The starting design is a nanobody that the model places across helices and strands of its target, an HTH hxlR-type domain-containing protein.

Target: MEKVKTESFVLCPKFEKSFSILGKKWNGLIIDVLLERGPQRFGELKEKIPMLSDRVLVERLKELEAEGIITKAVRCGEGNRLEYFLTEKGEDLQLAMEQIQHWAEKWVKDEECS

Starting nanobody: QVQLVESGGGLVQAGGSLRLSCAASGATLSNYLMTWFRQAPGKEREFVAAVRWSDGGTTYLPSVKGRFTISRDNAKNTVYLQMSSLKPEDTAVYYCGGKDFSKYGTGIPSLYWGQGTQVTVSS

The two are predicted to dock like this:
């Protein structure tokens, strides 16, 4: 007689990869700023996420670009001035980020925010 | 709801020029970011150019800067992409996109797309 065992849990590799990106605090916040405010220069991102150091922001932007979530573009009349904006892949995070925002509105209380 | 209709695509020889139009209806564009994206066969959709309606500021993919010009016409509620010095690698379906940044603190604005217009650059 053979017992039928349910399969053990196997973490989806695509979901694991997604959280290696989205599970970093700064990555999610950078994506949210770009979703909510559109393209941003480096300094504009720093203004909106003031606790983020220059060095860490450089690293996170490189990561997000390497993952195809953001890209760089050149502002007209500004030779080396760059703007960061979401790719189509990055824009597709809209619904996921909205659900996180809804969850936060429901469960995170004002006194938990400093 | 804004509706976006692209036109002006076609077949053109390398080195030639083409002007795409994106007519918008159903909304005031005053706080919109208007974009052109393109998708070549077998490639992901990529950003090409954007114009901010509020101040006319423009931004370009580095490989098209100096060859392409995005512009707006307030009276016609239309965005243009003037393409010159066209290369075979510019061959793609070109999409007009719009995103309304007029809402404050109410969530993430929706991205609206047109149907796309084919641009083919022959050598």
């Amino acid at each position: 007689m053979e017992k039928v065992k349910t399969e053990s849990f196997v973490l989806c590799p695509k979901f694991e990869k997604s959280f290696s990106i989205l599970g970093k605090k700064w990555n999610g916040l950078i994506i949210d700023v770009l979703l909510e405010r559109g393209p941003q220069r480096f300094g504009e991102l720093k203004e909106k996420i003031p606790m983020l150091s220059d060095r860490v922001l450089v690293e996170r932007l490189k990561e997000l670009e390497a993952e195809g979530i953001i890209t760089k573009a050149v502002r007209c009349g500004e030779g080396n001035r760059l703007e960061y904006f979401l790719t189509e892949k990055g824009e597709d995070l809209q619904l996921a980020m909205e659900q996180i925002q809804h969850w936060a509105e429901k469960w995170v209380k004002d006194e938990e925010c400093s | 709801q804004v509706q976006l209709v692209e036109s002006g695509g076609g077949l053109v020889q390398a080195g030639g020029s083409l002007r795409l139009s994106c007519a918008a209806s159903g909304a005031t564009l005053s706080n919109y970011l208007m974009t052109w994206f393109r998708q070549a066969p077998g490639k992901e959709r990529e950003f090409v150019a954007a114009v901010r309606w509020s101040d006319g500021g423009t931004t370009y993919l580095p490989s098209v800067k100096g060859r392409f010009t995005i512009s707006r016409d307030n009276a016609k509620n239309t965005v243009y992409l003037q393409m010159s010095s066209l290369k075979p690698e510019d061959t793609a379906v070109y999409y007009c996109g719009g995103k309304d940044f007029s809402k404050y603190g109410t969530g993430i604005p929706s991205l609206y797309w047109g149907q796309g217009t084919q641009v083919t650059v022959s050598s």

Residues are numbered sequentially along each chain, not by an antibody scheme. The binder's CDR2 and nearby framework lie along the target's strands, with binder Y60 making a backbone hydrogen bond to target V74. CDR3 reaches the target's helices around L35 and E91, while binder R45 forms a salt bridge with target E88.

All structures and binding effects here are computed, not measured. Each mutant is built on and compared with the baseline, the best design up to that point.

## Mutant 1: R52→Y + F101→L

With R52→Y + F101→L, the modelled interface holds about level. In CDR2, R52 sits between attraction to the target's E83 and repulsion from its R75. Tyrosine instead rests against target P39 and hydrogen bonds to its backbone. In CDR3, leucine only grazes the target's E36, R37 and G38, which phenylalanine covers. Gains and losses may cancel, and the baseline stays.

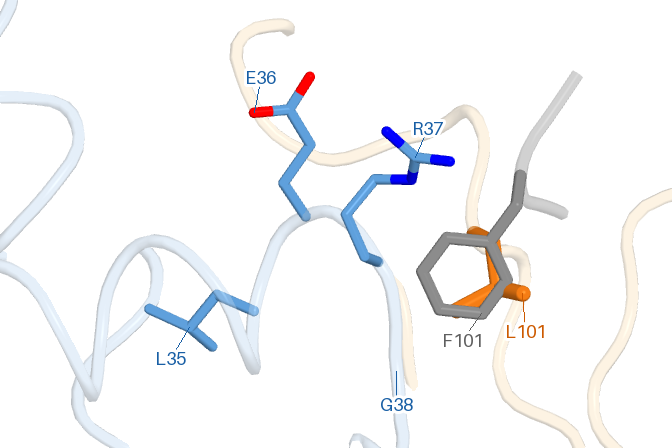
F101→L beside target L35 to G38, with the old side chain in gray, the new one in orange and target residues in blue. Throughout, dashed lines are the polar contacts of just the one model drawn; the discussion ignores those that don't recur across predictions.

## Mutant 2: K99→D

K99→D is predicted to diminish binding sharply. This CDR3 lysine forms a salt bridge with the target's E91 and hydrogen bonds to the backbone of target L35. The model cannot place the mutant reliably, but the chemistry suggests why it suffers: aspartate is shorter, cannot donate that hydrogen bond and brings negative charge toward a glutamate.

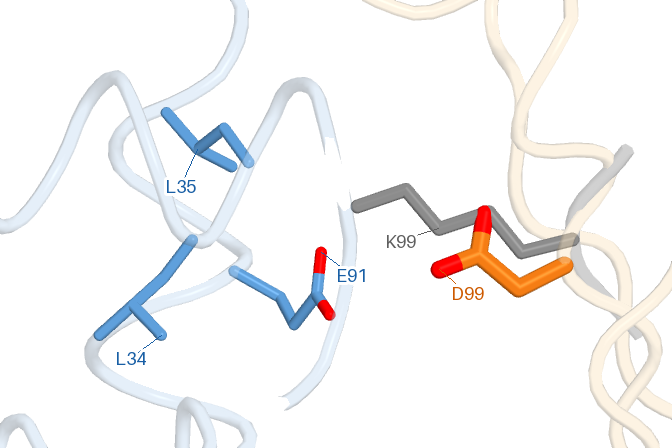
K99→D laid onto the earlier design's pose, with target L34, L35 and E91.

## Mutant 3: I108→K + L111→A

The modelled interface deteriorates badly with I108→K + L111→A, leaving no trustworthy pose. In the baseline's CDR3, I108 nestles among the target's L35, Q94, M97 and E98, and L111 leans on target E91. Putting a charge in a partly greasy site could hurt, as could shrinking the leucine; this pair cannot tell us which matters.

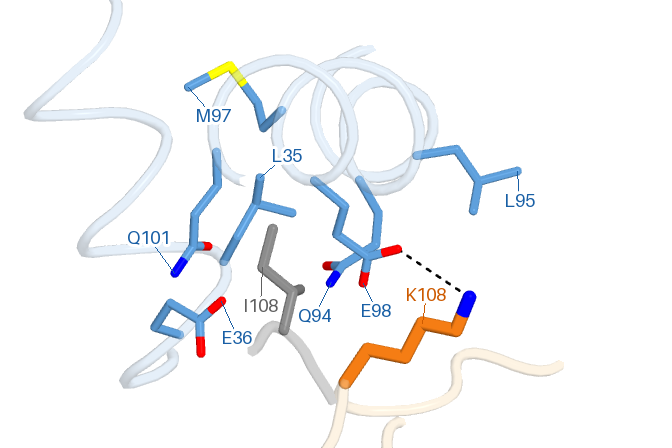
I108→K near target L35, Q94, M97 and E98.

## Mutant 4: L33→W + F101→S

L33→W + F101→S leaves predicted binding about the same and is not kept. Tryptophan in CDR1 meets the target's P39, as leucine does, while serine gives up phenylalanine's hold on target E36 to G38. The pose shifts, and binder Y104 picks up target D32 and L35, which may compensate. The ring at 101 seems dispensable here.

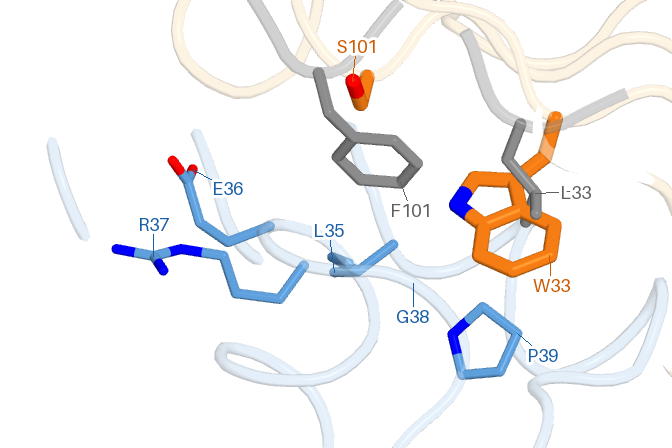
L33→W + F101→S with target residues L35 to P39.

## Mutant 5: T59→E + S110→T

A large drop in predicted binding follows T59→E + S110→T, and the binder's placement becomes uncertain. In CDR2, T59 lies against the target's A73 to R75 and hydrogen bonds to its E83. S110 in CDR3 only brushes target Q94. Repulsion between the new glutamate and target E83 is a plausible cause, though the second edit cannot be excluded.

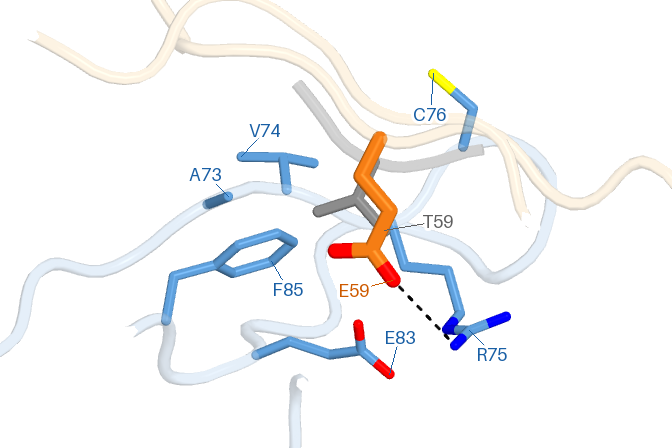
T59→E by target A73 to C76, E83 and F85.

## Mutant 6: T58→M + S110→L

The modelled interface improves with T58→M + S110→L, and this becomes the baseline. Binder position 58 keeps its backbone hydrogen bond to the target's C76, and methionine's long, nonpolar side chain now settles against that cysteine too. Leucine at 110, like serine, hardly reaches target Q94. The visible gain is at 58, but neither edit is tested alone.

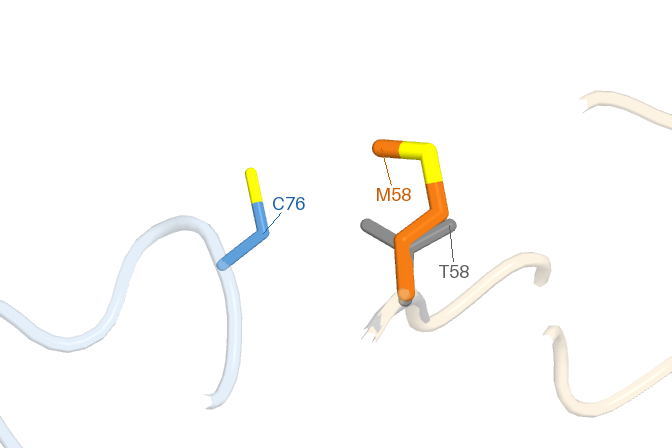
T58→M next to target C76.

## Mutant 7: Y104→Q + L111→E

Y104→Q + L111→E makes the modelled interface deteriorate severely, with no dependable pose to inspect. The edits remove a CDR3 ring that rests on the target's R37 and put an acid where leucine touches target E91. Either could be responsible. Along with K99→D, this hints that negative charge near target E91 is unwelcome.

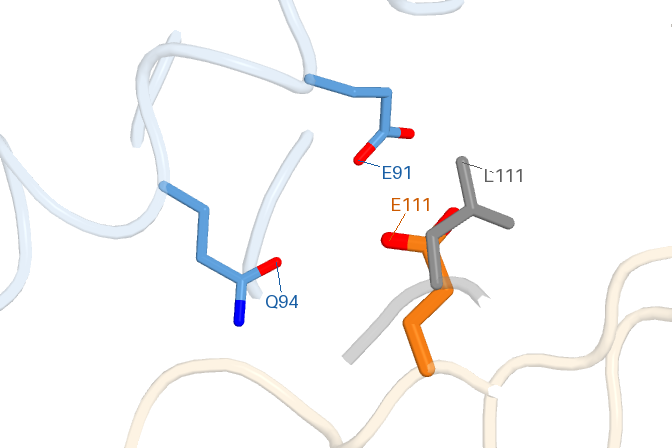
L111→E near target E91 and Q94.

## Mutant 8: F101→E

On its own, F101→E is predicted to diminish binding. Glutamate leaves the target's E36 to G38 and just skims its P39, while binder K99 loses its hydrogen bond to the backbone of target L35. Since leucine and serine are tolerated here in paired edits, the trouble is probably the added charge near target E36 more than the missing ring.

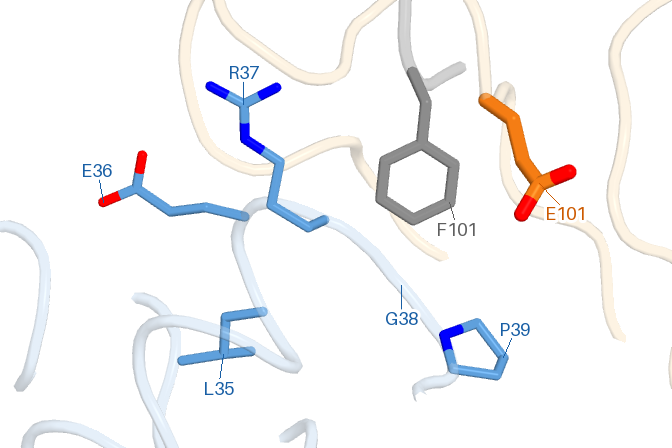
F101→E alongside target L35 to P39.

## Mutant 9: T59→Y

T59→Y is predicted to boost binding and joins the baseline. Threonine touches the target's A73, V74, R75 and F85 and hydrogen bonds to its E83. Tyrosine lies against target R75, E83 and F85, with a hydrogen bond to R75. A broad ring with a polar tip seems well suited to this mix of aromatic and charged side chains.

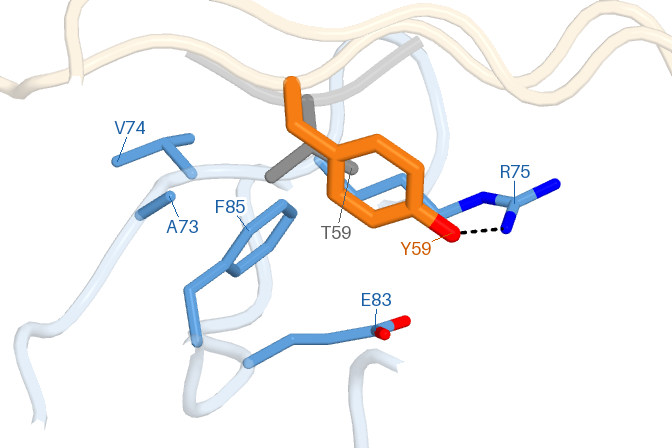
T59→Y among target A73, V74, R75, E83 and F85.

## Mutant 10: R52→Q + D55→I

Under R52→Q + D55→I, the modelled interface deteriorates markedly. Glutamine relieves the repulsion between binder R52 and target R75, but isoleucine removes the salt bridge from binder D55 to that same arginine. Both new CDR2 side chains scarcely touch it. Leaving target R75 without its acidic partner may contribute, though the edits are not separated.

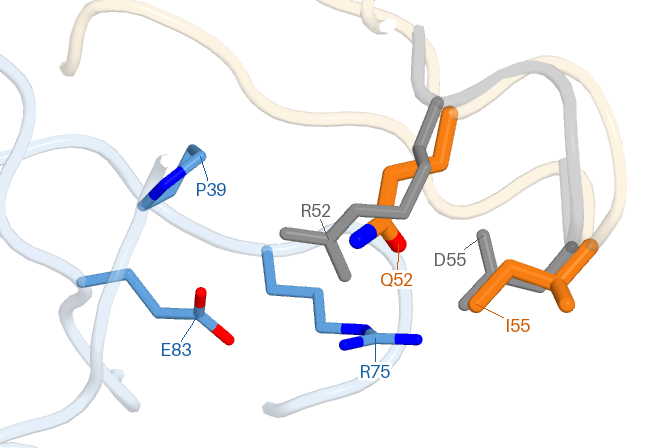
R52→Q + D55→I near target P39, R75 and E83.

## Mutant 11: R52→K + I108→Q

Predicted binding hardly moves with R52→K + I108→Q, so the baseline stands. Lysine finds no lasting partner on the target. Glutamine gives up isoleucine's broad contact, including target L35 and M97, and hydrogen bonds through its backbone to target Q94. Position 108 apparently need not be hydrophobic, which points to the charge or the L111 edit as the problem in mutant 3.

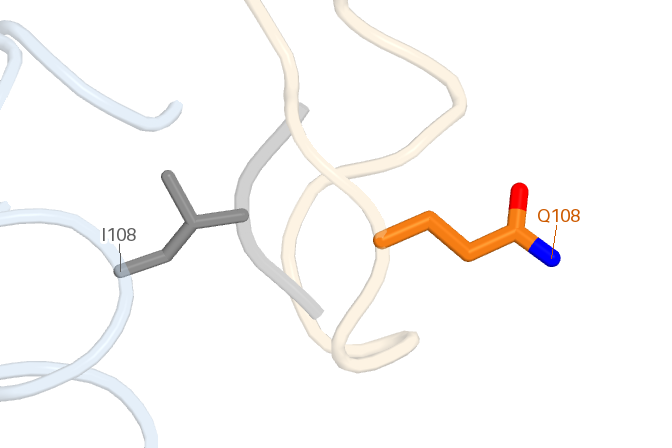
I108→Q with the old binder laid onto the new pose, and no target residue close enough to draw.

## Mutant 12: F101→L

F101→L, now tested alone, leaves the modelled interface essentially unchanged and is not carried forward. Leucine still covers the target's R37 and G38 but lets go of its E36. Elsewhere, binder Y104 gains a hydrogen bond to target D32, while binder I108 loses some packing. A smaller nonpolar side chain appears sufficient at 101.

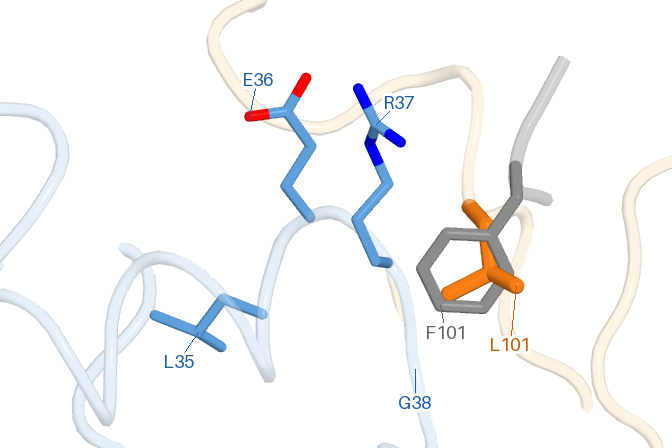
F101→L beside target L35, E36, R37 and G38.

## Mutant 13: K103→L + L110→S

With K103→L + L110→S, the modelled interface improves, giving a new baseline. Lysine at 103 has no stable target contact, and leucine only brushes the target's Q94 and E98. The restored serine at 110 hydrogen bonds to target Q94 through both backbone and side chain. Binder R52 and K99 also gain hydrogen bonds to the target backbone, at R37 and L34 respectively.

The starting design has serine at 110 without those bonds, so its surroundings seem to matter. The loop may be settling differently, and neither edit can take sole credit.

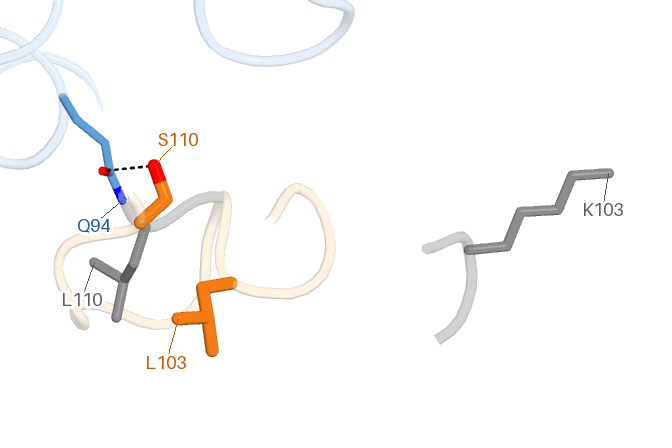
K103→L + L110→S with target Q94.

## Mutant 14: G105→D + G107→K

G105→D + G107→K is predicted to diminish binding. Both CDR3 glycines hydrogen bond through their backbones to the target's E98, and both bonds disappear. Aspartate finds no consistent partner, while lysine merely grazes target E36, Q101 and E105. Glycine allows tight turns and close approach, so side chains here probably disturb the loop's fit against the helix.

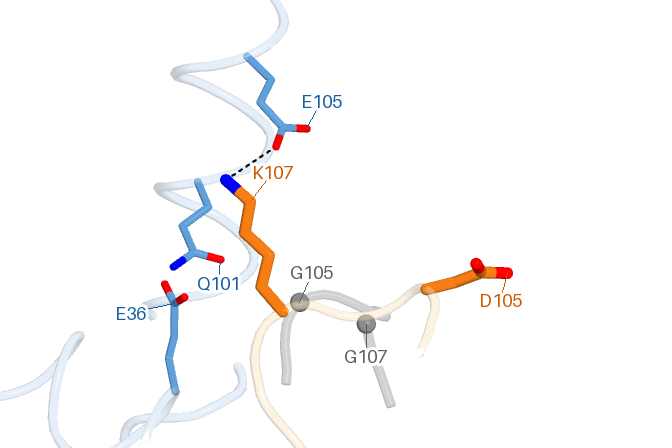
G105→D + G107→K with the old binder laid onto the new pose, near target E36, Q101 and E105.

## Mutant 15: Y59→T

The modelled interface deteriorates when Y59→T restores the original residue. In this baseline, tyrosine spans the target's P39, R75, E83 and F85 and hydrogen bonds to R75 and E83. Threonine reaches only target A73 to R75, without those bonds. Tyrosine has now outperformed threonine in two backgrounds, good evidence that the benefit belongs to this position.

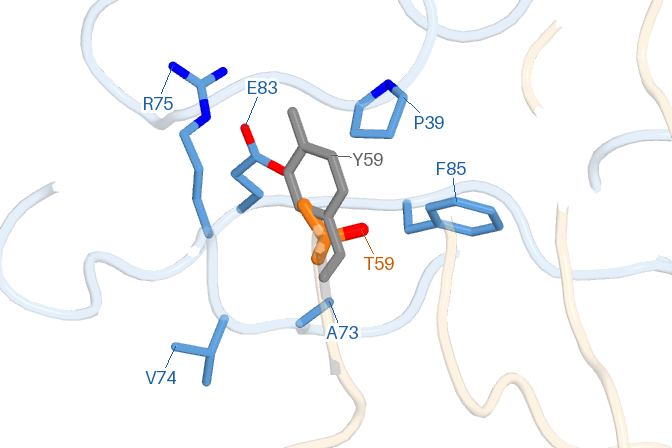
Y59→T among target P39, A73 to R75, E83 and F85.

## Mutant 16: L33→Y + K99→I

Predicted binding falls with L33→Y + K99→I. Tyrosine keeps contact with the target's P39 and adds its F85. Isoleucine still touches target E91, but cannot form lysine's salt bridge to it or its hydrogen bonds to the backbone of target L34 and L35. Given mutant 2, and the tolerance of a ring at 33 in mutant 4, losing lysine is the likelier cause.

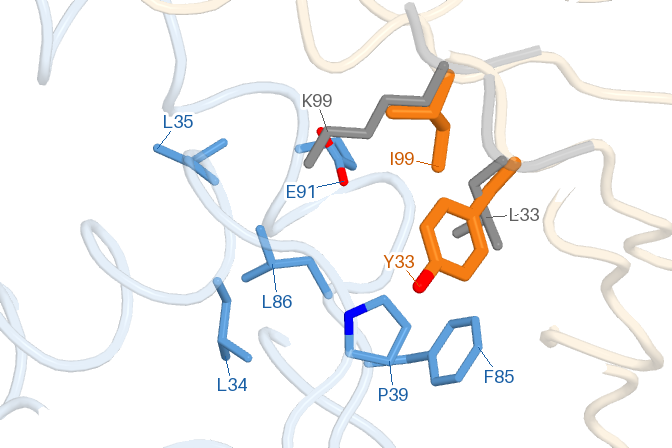
L33→Y + K99→I with target L34, L35, P39, F85 and E91.

## Mutant 17: P109→K

P109→K has little effect on the modelled interface, and proline stays. Lysine preserves this CDR3 position's contact with the target's L95 and adds a salt bridge to target D92. The contacts do not explain why this brings no gain, though an exposed salt bridge often contributes little and proline's rigidity may be useful.

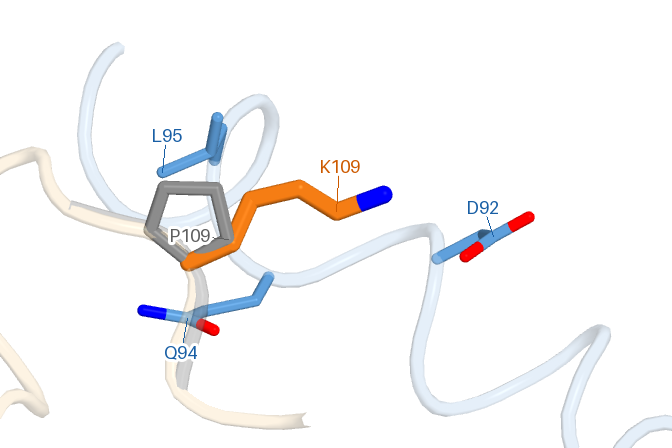
P109→K near target D92, Q94 and L95.

## Mutant 18: R52→K + Y59→W

R52→K + Y59→W is predicted to bind about as well as the baseline, which is retained. Lysine drops arginine's hydrogen bond to the backbone of target R37. Tryptophan covers the same target residues as tyrosine and hydrogen bonds to E83, though not to R75. Either large ring seems to serve at 59. Binder D55 also loses its salt bridge to target R75, so that loss alone probably does not explain mutant 10.

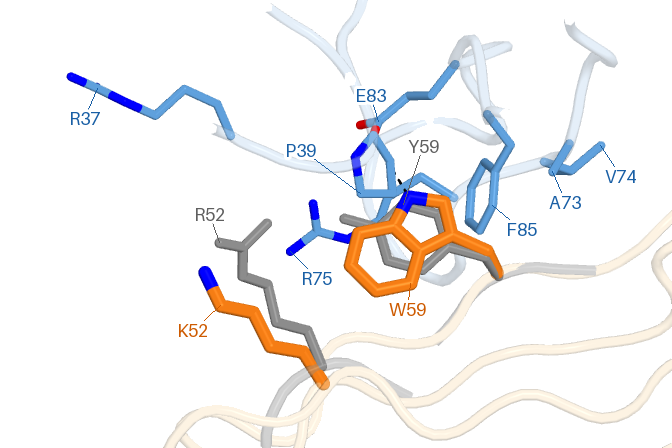
R52→K + Y59→W with target R37, P39, R75, E83 and F85.

## What this target wants

The best design is mutant 13, which differs from the start by T58→M + T59→Y + K103→L. Its modelled interface is greatly improved, and the model is confident in the pose.

Final nanobody: QVQLVESGGGLVQAGGSLRLSCAASGATLSNYLMTWFRQAPGKEREFVAAVRWSDGGMYYLPSVKGRFTISRDNAKNTVYLQMSSLKPEDTAVYYCGGKDFSLYGTGIPSLYWGQGTQVTVSS

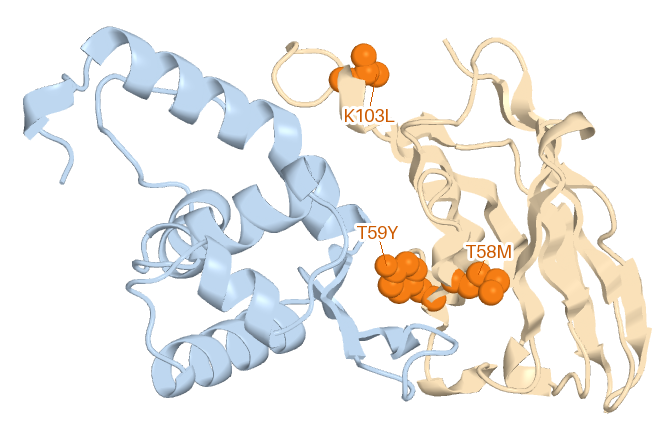
The whole final complex, with the target in pale blue, the binder in pale orange and side chains that differ from the start as orange spheres.

Along the target's strands, the predictions favor a large aromatic residue with a hydrogen-bonding group at binder position 59, covering target P39, R75, E83 and F85. Tyrosine is the best-supported choice. On either side, binder M58 and Y60 pair backbone to backbone with target C76 and V74, while binder D55 offers target R75 an opposite charge.

Along the helices, they favor lysine at binder position 99, linking target E91 to the backbone of target L34 and L35. Glycines at binder positions 105 and 107 let the loop's backbone reach target E98, and a small polar serine at 110 engages target Q94. Binder Y104 and L111 are worth keeping, although each is only ever changed alongside another edit. Methionine at 58 and leucine at 103 likewise arrive in pairs, so their individual value is uncertain.

Binder positions 33, 52, 101, 108 and 109 each accept some substitution with little predicted change. The predictions argue against adding acids near this target's glutamates, clearly at binder positions 99 and 101 and possibly at 59 and 111. They also disfavor replacing the lysine at 99 with a nonpolar residue, or swapping the two CDR3 glycines for charged side chains.